Designing a minibinder against an archaeal KEOPS subunit

The target was an archaeal subunit of KEOPS, a complex involved in tRNA modification, or possibly one domain of that subunit. The binding site combined an exposed beta-strand edge near the N-terminus with a neighbouring helical face, where hydrophobic side chains lay among charged ones.

Target sequence: MSIECTIEIQYRNEMHAETIKKAIELENENYATASVEGHRLLIKATAASIPSLLHTIEDLLVCIKAAEDAMKVSEAGSLHGALSDENG

Starting binder, 81 residues long: MSEFRKAFRKAFRKALSEEKSEEAPELKEEAEFQIDPDGGITITIGGKTVKITLKSPDPGLVAILYFFIIFRFIRQIIRLQ

Modelled complex:
């Protein structure tokens, strides 16, 4: 028995969505999966109970907010064009 | 991207601190709700769209879960960029 929650967030561009996806993967890889389709971030979380699902969703939203805040700071600091010359 | 990781960790610690302090976040923009044809709920905030879709083997709980999720998390969802 499992409950599945899908959260879809539209971002301004694919780069924003990819950035958030990576943050989720760093912090939430064991209980949520994330993928990017265009400007849209899709997050799937599965839980066996309602309390577990709510906890997972809370962790996800905290992570997303942190990543969005970090992205704003990074954009402000990247006026020098030195965000990273390393494009892997 | 290392600047991003540093900023992320700092913001993550701040967000965890806010969660523990039981502060009530203040609404900055109006949020609109729509129920989609698939049963999901779309929340639109200043042009940003967040959609939440639930699947459960017990469909009787789905409506209640939506209320829990919206009521519990609407303040956090509204604060997303």
């Amino acid at each position: 028995m499992s409950i599945e929650c899908t959260i879809e967030i539209q971002y301004r561009n694919e780069m924003h969505a990819e950035t958030i996806k990576k943050a989720i993967e760093l912090e939430n890889e064991n209980y949520a999966t994330a993928s990017v389709e265009g400007h849209r971030l899709l997050i799937k979380a599965t839980a066996a109970s309602i309390p577990s699902l709510l906890h997972t969703i809370e962790d996800l939203l905290v992570c997303i907010k942190a990543a969005e805040d970090a992205m704003k700071v990074s954009e402000a600091g990247s006026l020098h064009g030195a965000l990273s010359d390393e494009n892997g | 991207m290392s600047e991003f990781r540093k900023a992320f960790r700092k913001a993550f610690r701040k967000a965890l601190s806010e969660e523990k302090s039981e502060e009530a976040p203040e609404l900055k923009e109006e949020a609109e709700f729509q129920i989609d044809p698939d049963g999901g709920i779309t929340i639109t905030i200043g042009g940003k769209t967040v959609k939440i879709t639930l699947k459960s083997p017990d469909p009787g709980l789905v409506a209640i879960l939506y209320f829990f999720i919206i009521f519990r998390f609407i303040r956090q969802i509204i604060r997303l960029q």

The binder's third strand paired with the target's strand through backbone hydrogen bonds to Glu4, Thr6, Glu8 and Gln10, while its third helix lay against the helical face. A script chose the substitutions, and each mutant was built on and compared with the baseline, the best design up to that point. All structures and binding changes here were predicted by computation, not observed in experiments.

The first mutant changed phenylalanine 8 to aspartate and lysine 48 to glutamate. The modelled interface deteriorated sharply, and the binder could not be placed reliably. Its Lys48 had formed a salt bridge with target Glu68, which a glutamate might repel. Binder Phe8 had no lasting target contact, but a charge there could have unsettled the fold.

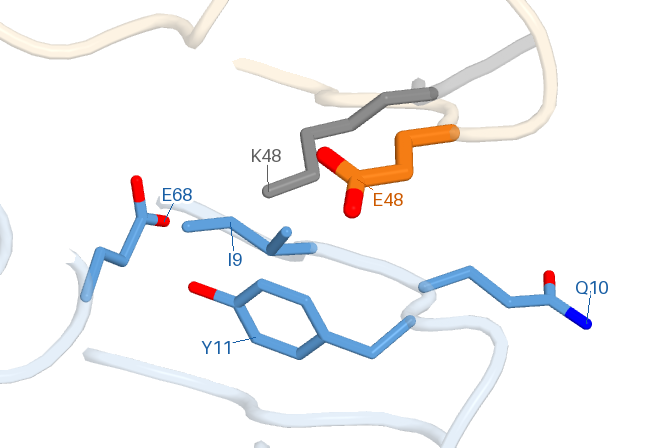
Lysine 48 to glutamate near target Tyr11 and Glu68, with the old side chain gray, the new one orange and target residues blue. Throughout, dashed lines are the polar contacts of just the one model drawn; the description keeps to bonds found in a majority of the models.

Changing isoleucine 52 to valine and isoleucine 64 to arginine made the modelled interface deteriorate, leaving its geometry uncertain. Binder Ile52 had only grazed target Cys5, Thr6 and Ile7, and binder Ile64 had made no consistent contact. Such sparse contacts did not explain the loss.

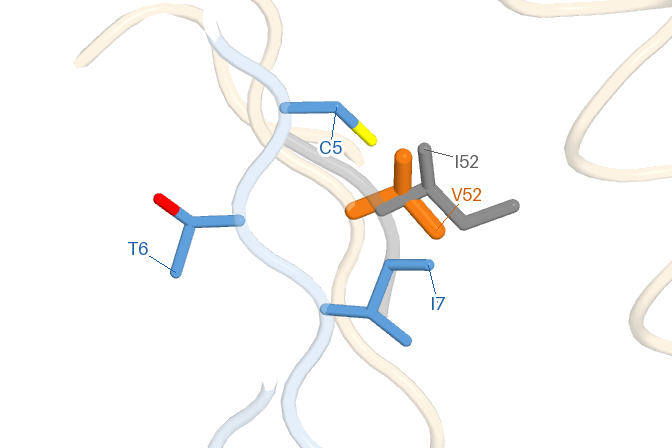
Isoleucine 52 to valine beside target Cys5, Thr6 and Ile7.

With phenylalanine 73 to valine and glutamine 76 to phenylalanine, the modelled interface improved. Binder Phe73 had covered target Leu54, Ile57, Glu58 and Leu61, whereas the valine just brushed Leu61. Binder Gln76 had reached only Leu61, but the new ring also met Ile9, Ile64 and Lys65. Moving the aromatic group a turn along the helix plausibly filled the hydrophobic space between the target's strand and helix, although neither substitution was tested alone. This mutant became the baseline.

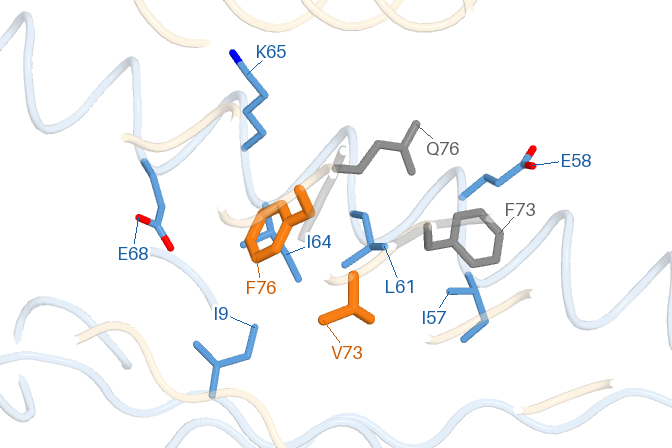
Glutamine 76 to phenylalanine and phenylalanine 73 to valine, with target Ile9, Ile57, Leu61, Ile64 and Lys65.

The next mutant combined phenylalanine 4 to leucine, threonine 49 to arginine, phenylalanine 68 to glutamate and isoleucine 69 to valine. The modelled interface improved greatly. Binder Val69 settled against target Cys5 and Ile57, which the isoleucine had only skimmed, and binder Arg72 gained packing on target Leu54. Binder Arg49 and Glu68 kept their predecessors' contacts with target Gln10 and Leu54, respectively.

Meanwhile, binder Leu4 gave up the phenylalanine's contacts with target Thr19, Ala67, Ala70 and Met71, and nearby binder residues also let go. A better seating of the third helix may have mattered more than those contacts, but no single substitution could be credited. All four entered the baseline.

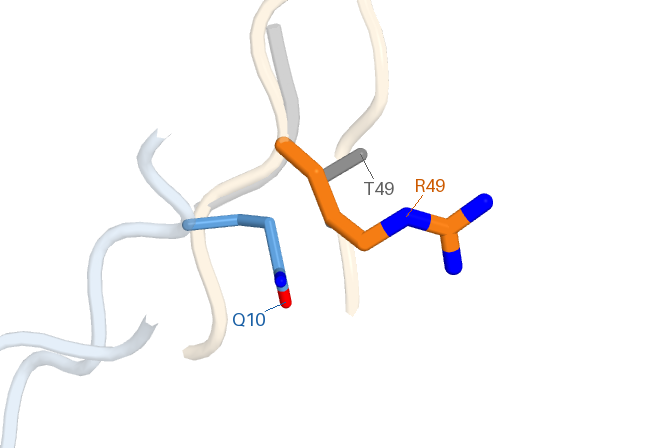
Threonine 49 to arginine beside target Gln10.

Glutamate 68 to leucine, paired with arginine 72 to phenylalanine, caused a large deterioration in the modelled interface. Both new side chains still packed on target Leu54, but binder Phe72 could not reproduce the arginine's salt bridge to target Glu58. Binder Arg75 lost its own bridge to Glu58 too, probably leaving that acid poorly compensated beside a greasier surface.

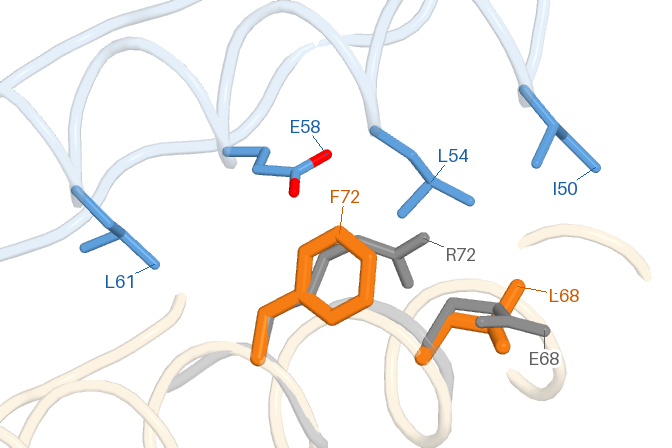
Arginine 72 to phenylalanine and glutamate 68 to leucine, facing target Leu54 and Glu58.

When lysine 51 went to leucine and glutamate 68 to glutamine, the modelled interface deteriorated markedly. Binder Leu51 retained the backbone bond and packing with target Glu8, and binder Gln68 still rested on target Leu54. The contacts offered no explanation, though both substitutions removed a charge.

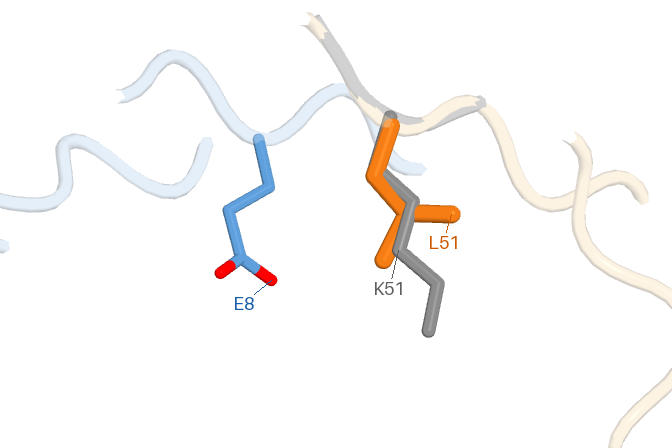
Lysine 51 to leucine next to target Glu8.

Another mutant carried lysine 55 to arginine and arginine 72 to tryptophan, and its modelled interface deteriorated badly. Binder Arg55 kept the backbone bond to target Glu4 but stopped packing on it. Binder Trp72 touched target Glu58 without pairing with its charge and lost target Leu54, while the binder's Arg75 bridge also vanished. Again, an aromatic ring seemed a poor partner for Glu58.

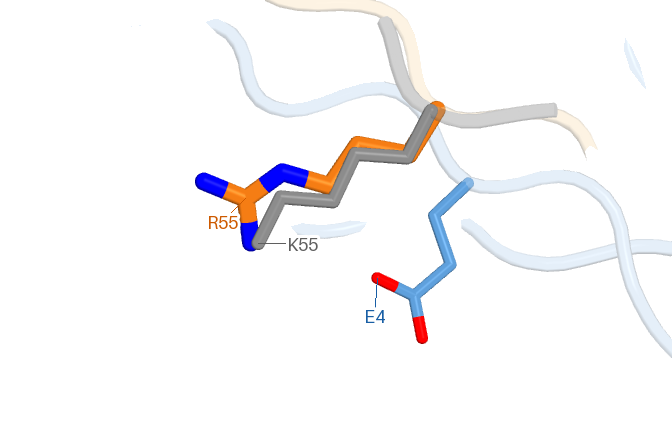
Lysine 55 to arginine alongside target Glu4.

Substituting glutamate 68 to glycine and valine 69 to serine brought a steep deterioration in the modelled interface, with no dependable binding arrangement. The old side chains had rested on target Leu54, Cys5 and Ile57. Glycine has no side chain and tends to destabilize helices, and serine is small and polar, so both packing and helix stability may have suffered.

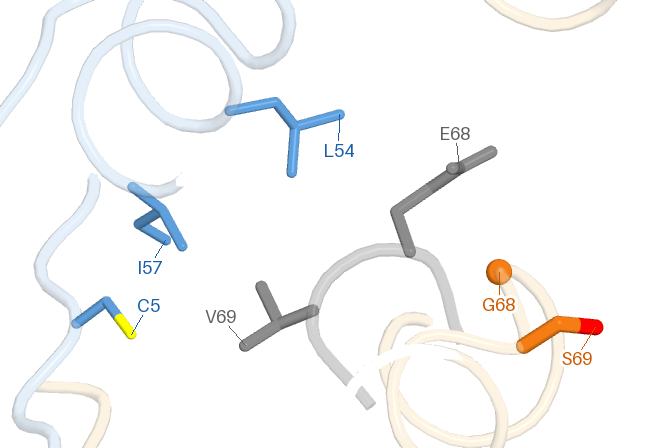
Valine 69 to serine and glutamate 68 to glycine, overlaid on the baseline's pose near target Cys5, Leu54 and Ile57.

Lysine 51 to asparagine, glutamate 68 to arginine, arginine 79 to methionine and leucine 80 to glutamate came together, and the modelled interface deteriorated severely. Binder Leu80 had packed on target Lys65 and Glu68 and made a backbone hydrogen bond to Lys72. Its replacement put a negative charge near target Glu68, a likely source of repulsion. Binder Arg68 and Met79 preserved the old packing, but Asn51 held target Glu8 by the backbone alone, and Arg75 lost its bridge.

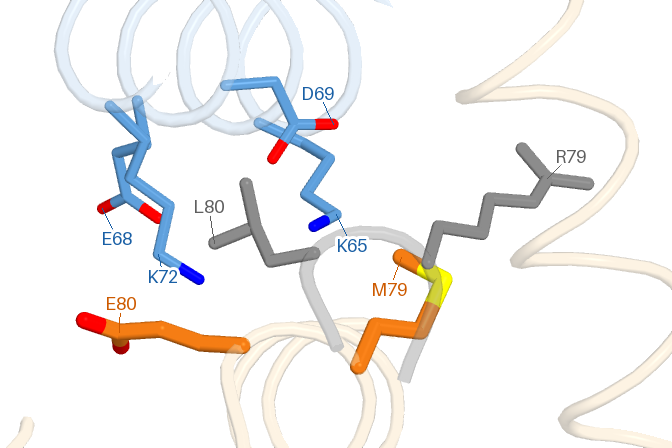
Leucine 80 to glutamate and arginine 79 to methionine near target Lys65, Glu68, Asp69 and Lys72.

The modelled interface deteriorated substantially with lysine 48 to glycine and lysine 55 to isoleucine. Binder Ile55 preserved both contacts with target Glu4, but Gly48 lost the salt bridge to target Glu68, and binder Arg75 parted from target Glu58. Removing two positive charges facing acidic residues could have contributed, as could glycine's flexibility in a strand.

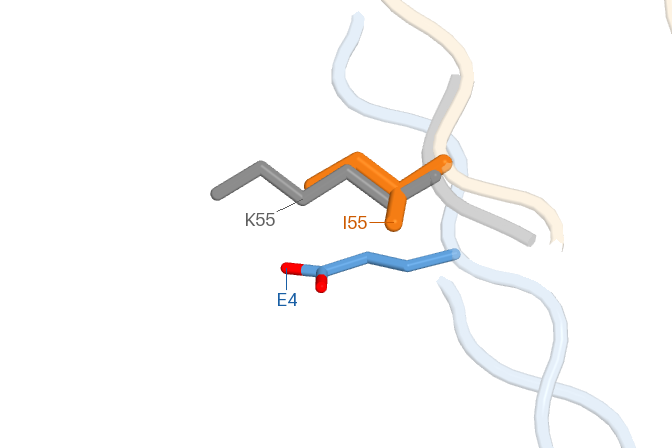
Lysine 55 to isoleucine beside target Glu4.

Lysine 48 to tyrosine with proline 57 to threonine left the modelled interface essentially unchanged. Binder Tyr48 traded the salt bridge for glancing contacts with target Ile9, Tyr11 and Glu68. Binder Thr57 exchanged proline's packing on target Met1 for hydrogen bonds to the backbone of Ser2. Either the bridge was dispensable or the extended strand pairing made up for it. The baseline stayed as it was.

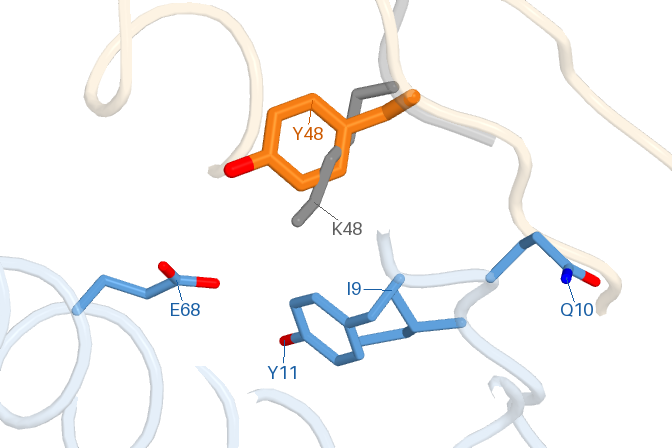
Lysine 48 to tyrosine near target Ile9, Tyr11 and Glu68.

After leucine 65 to glutamate and phenylalanine 76 to leucine, the modelled interface deteriorated strongly. Binder Leu65 had nestled among target Ile3, Ile50 and Leu53, a patch ill suited to a charge, and the glutamate kept only Ile50. Binder Leu76 reached target Glu58 and Leu61 but missed Ile9, Ile64 and Lys65. Both hydrophobic anchors appeared weakened, despite some new packing elsewhere.

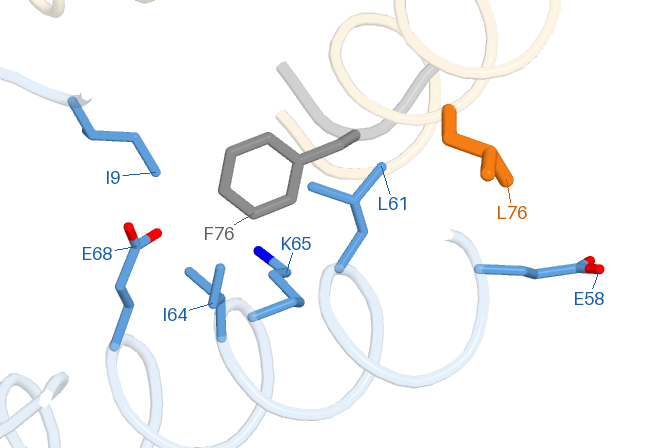
Phenylalanine 76 to leucine among target Ile9, Glu58, Leu61, Ile64 and Lys65.

A large deterioration in the modelled interface followed arginine 75 to lysine and arginine 79 to tyrosine. Neither new binder residue held on to the target, so the bridge to its Glu58 and the packing on its Lys65 disappeared. Positive charge alone was apparently insufficient at position 75, perhaps because lysine lacks arginine's reach and broad hydrogen-bonding tip.

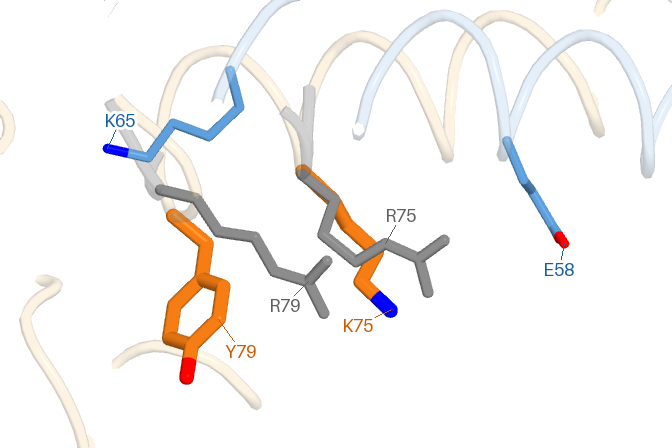
Arginine 79 to tyrosine and arginine 75 to lysine, with target Glu58 and Lys65.

Valine 50 to alanine plus arginine 75 to methionine made the modelled interface deteriorate considerably. Binder Ala50 no longer packed on target Ile9 and only grazed Glu8. Uncharged Met75 could not bridge to target Glu58, and binder Lys48 lost its bridge as well. The cost was probably shared between lost packing and lost charge pairing.

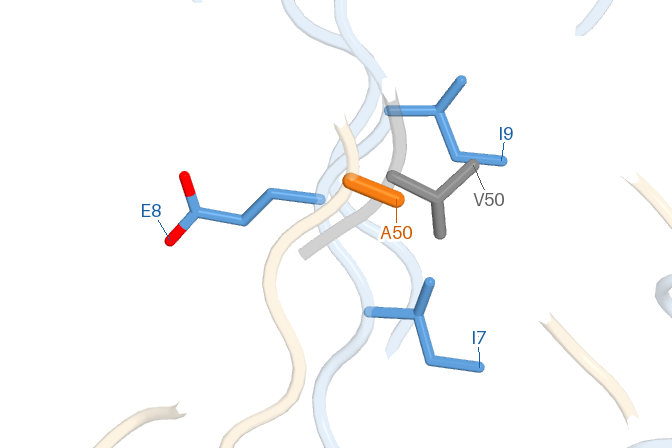
Valine 50 to alanine opposite target Ile7, Glu8 and Ile9.

With isoleucine 52 to leucine and phenylalanine 76 to leucine, the modelled interface deteriorated heavily. Binder Leu52 gained packing on target Ile7, but Leu76 again reached only target Glu58 and Leu61, and the binder's Arg75 bridge broke. The same retreat in two different mutants suggested that leucine could not span the space the ring had filled.

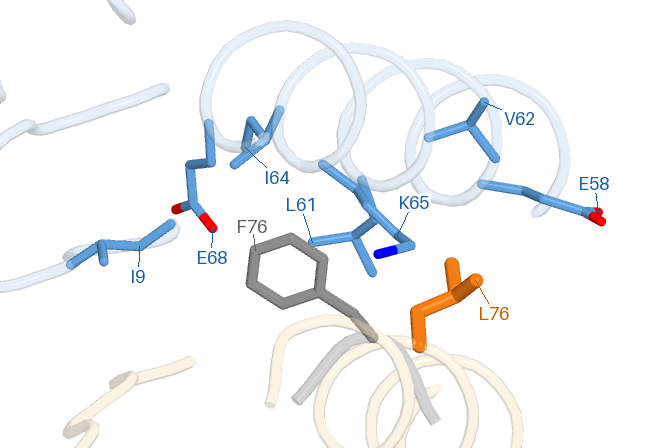
Phenylalanine 76 to leucine, with target Ile9, Glu58, Leu61, Val62 and Ile64.

Aspartate 36 to asparagine and phenylalanine 67 to tyrosine improved the modelled interface. Neither binder position touched the target consistently before or after, so direct contacts did not account for the gain. An effect on the binder's own fold or charge was possible. Both substitutions were kept.

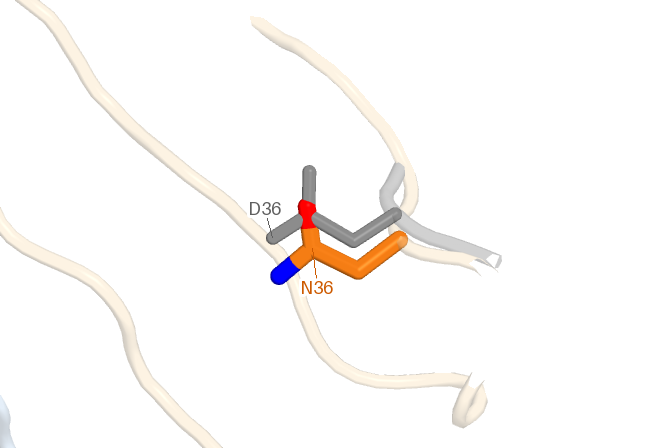
Aspartate 36 to asparagine, with no target residue close enough to be drawn.

That mutant was the best design overall, with a confidently modelled interface that had improved greatly over the start. It carried Leu4, Asn36, Arg49, Tyr67, Glu68, Val69, Val73 and Phe76.

Final sequence: MSELRKAFRKAFRKALSEEKSEEAPELKEEAEFQINPDGGITITIGGKRVKITLKSPDPGLVAILYYEVIFRVIRFIIRLQ

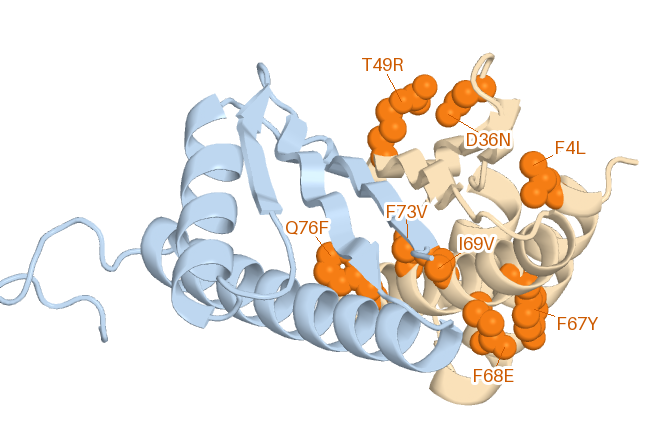
The final complex, with the target pale blue, the binder pale orange and side chains that differ from the start as orange spheres.

Although substitutions were always tested in combination, the predictions favored a recognizable pattern. Binder positions 49, 51, 53 and 55 paired their backbones with the target's strand, and the best design kept lysines opposite target Glu8 and Glu4. Hydrophobic side chains suited the adjoining surface: binder Val50 on target Ile9, Leu54 and Val69 on Cys5, Leu61 and Leu65 on Ile50, and Leu80 against Lys65 and Glu68. Above all, they favored a phenylalanine at binder position 76 spanning target Ile9, Leu61, Ile64 and Lys65, accompanied by the smaller Val73.

Among charged residues, the predictions favored binder Arg72 and Arg75 around target Glu58, with Arg79 on target Lys65. Every mutant that replaced binder Glu68 fared much worse, for reasons the contacts left unclear, whereas the Lys48 bridge could be traded away in one setting. The changes to avoid, by these predictions, were acids near target Glu68 or the hydrophobic patch around Ile50, aromatic rings in place of binder Arg72, and smaller side chains at binder positions 50 and 76 or a polar one at 69.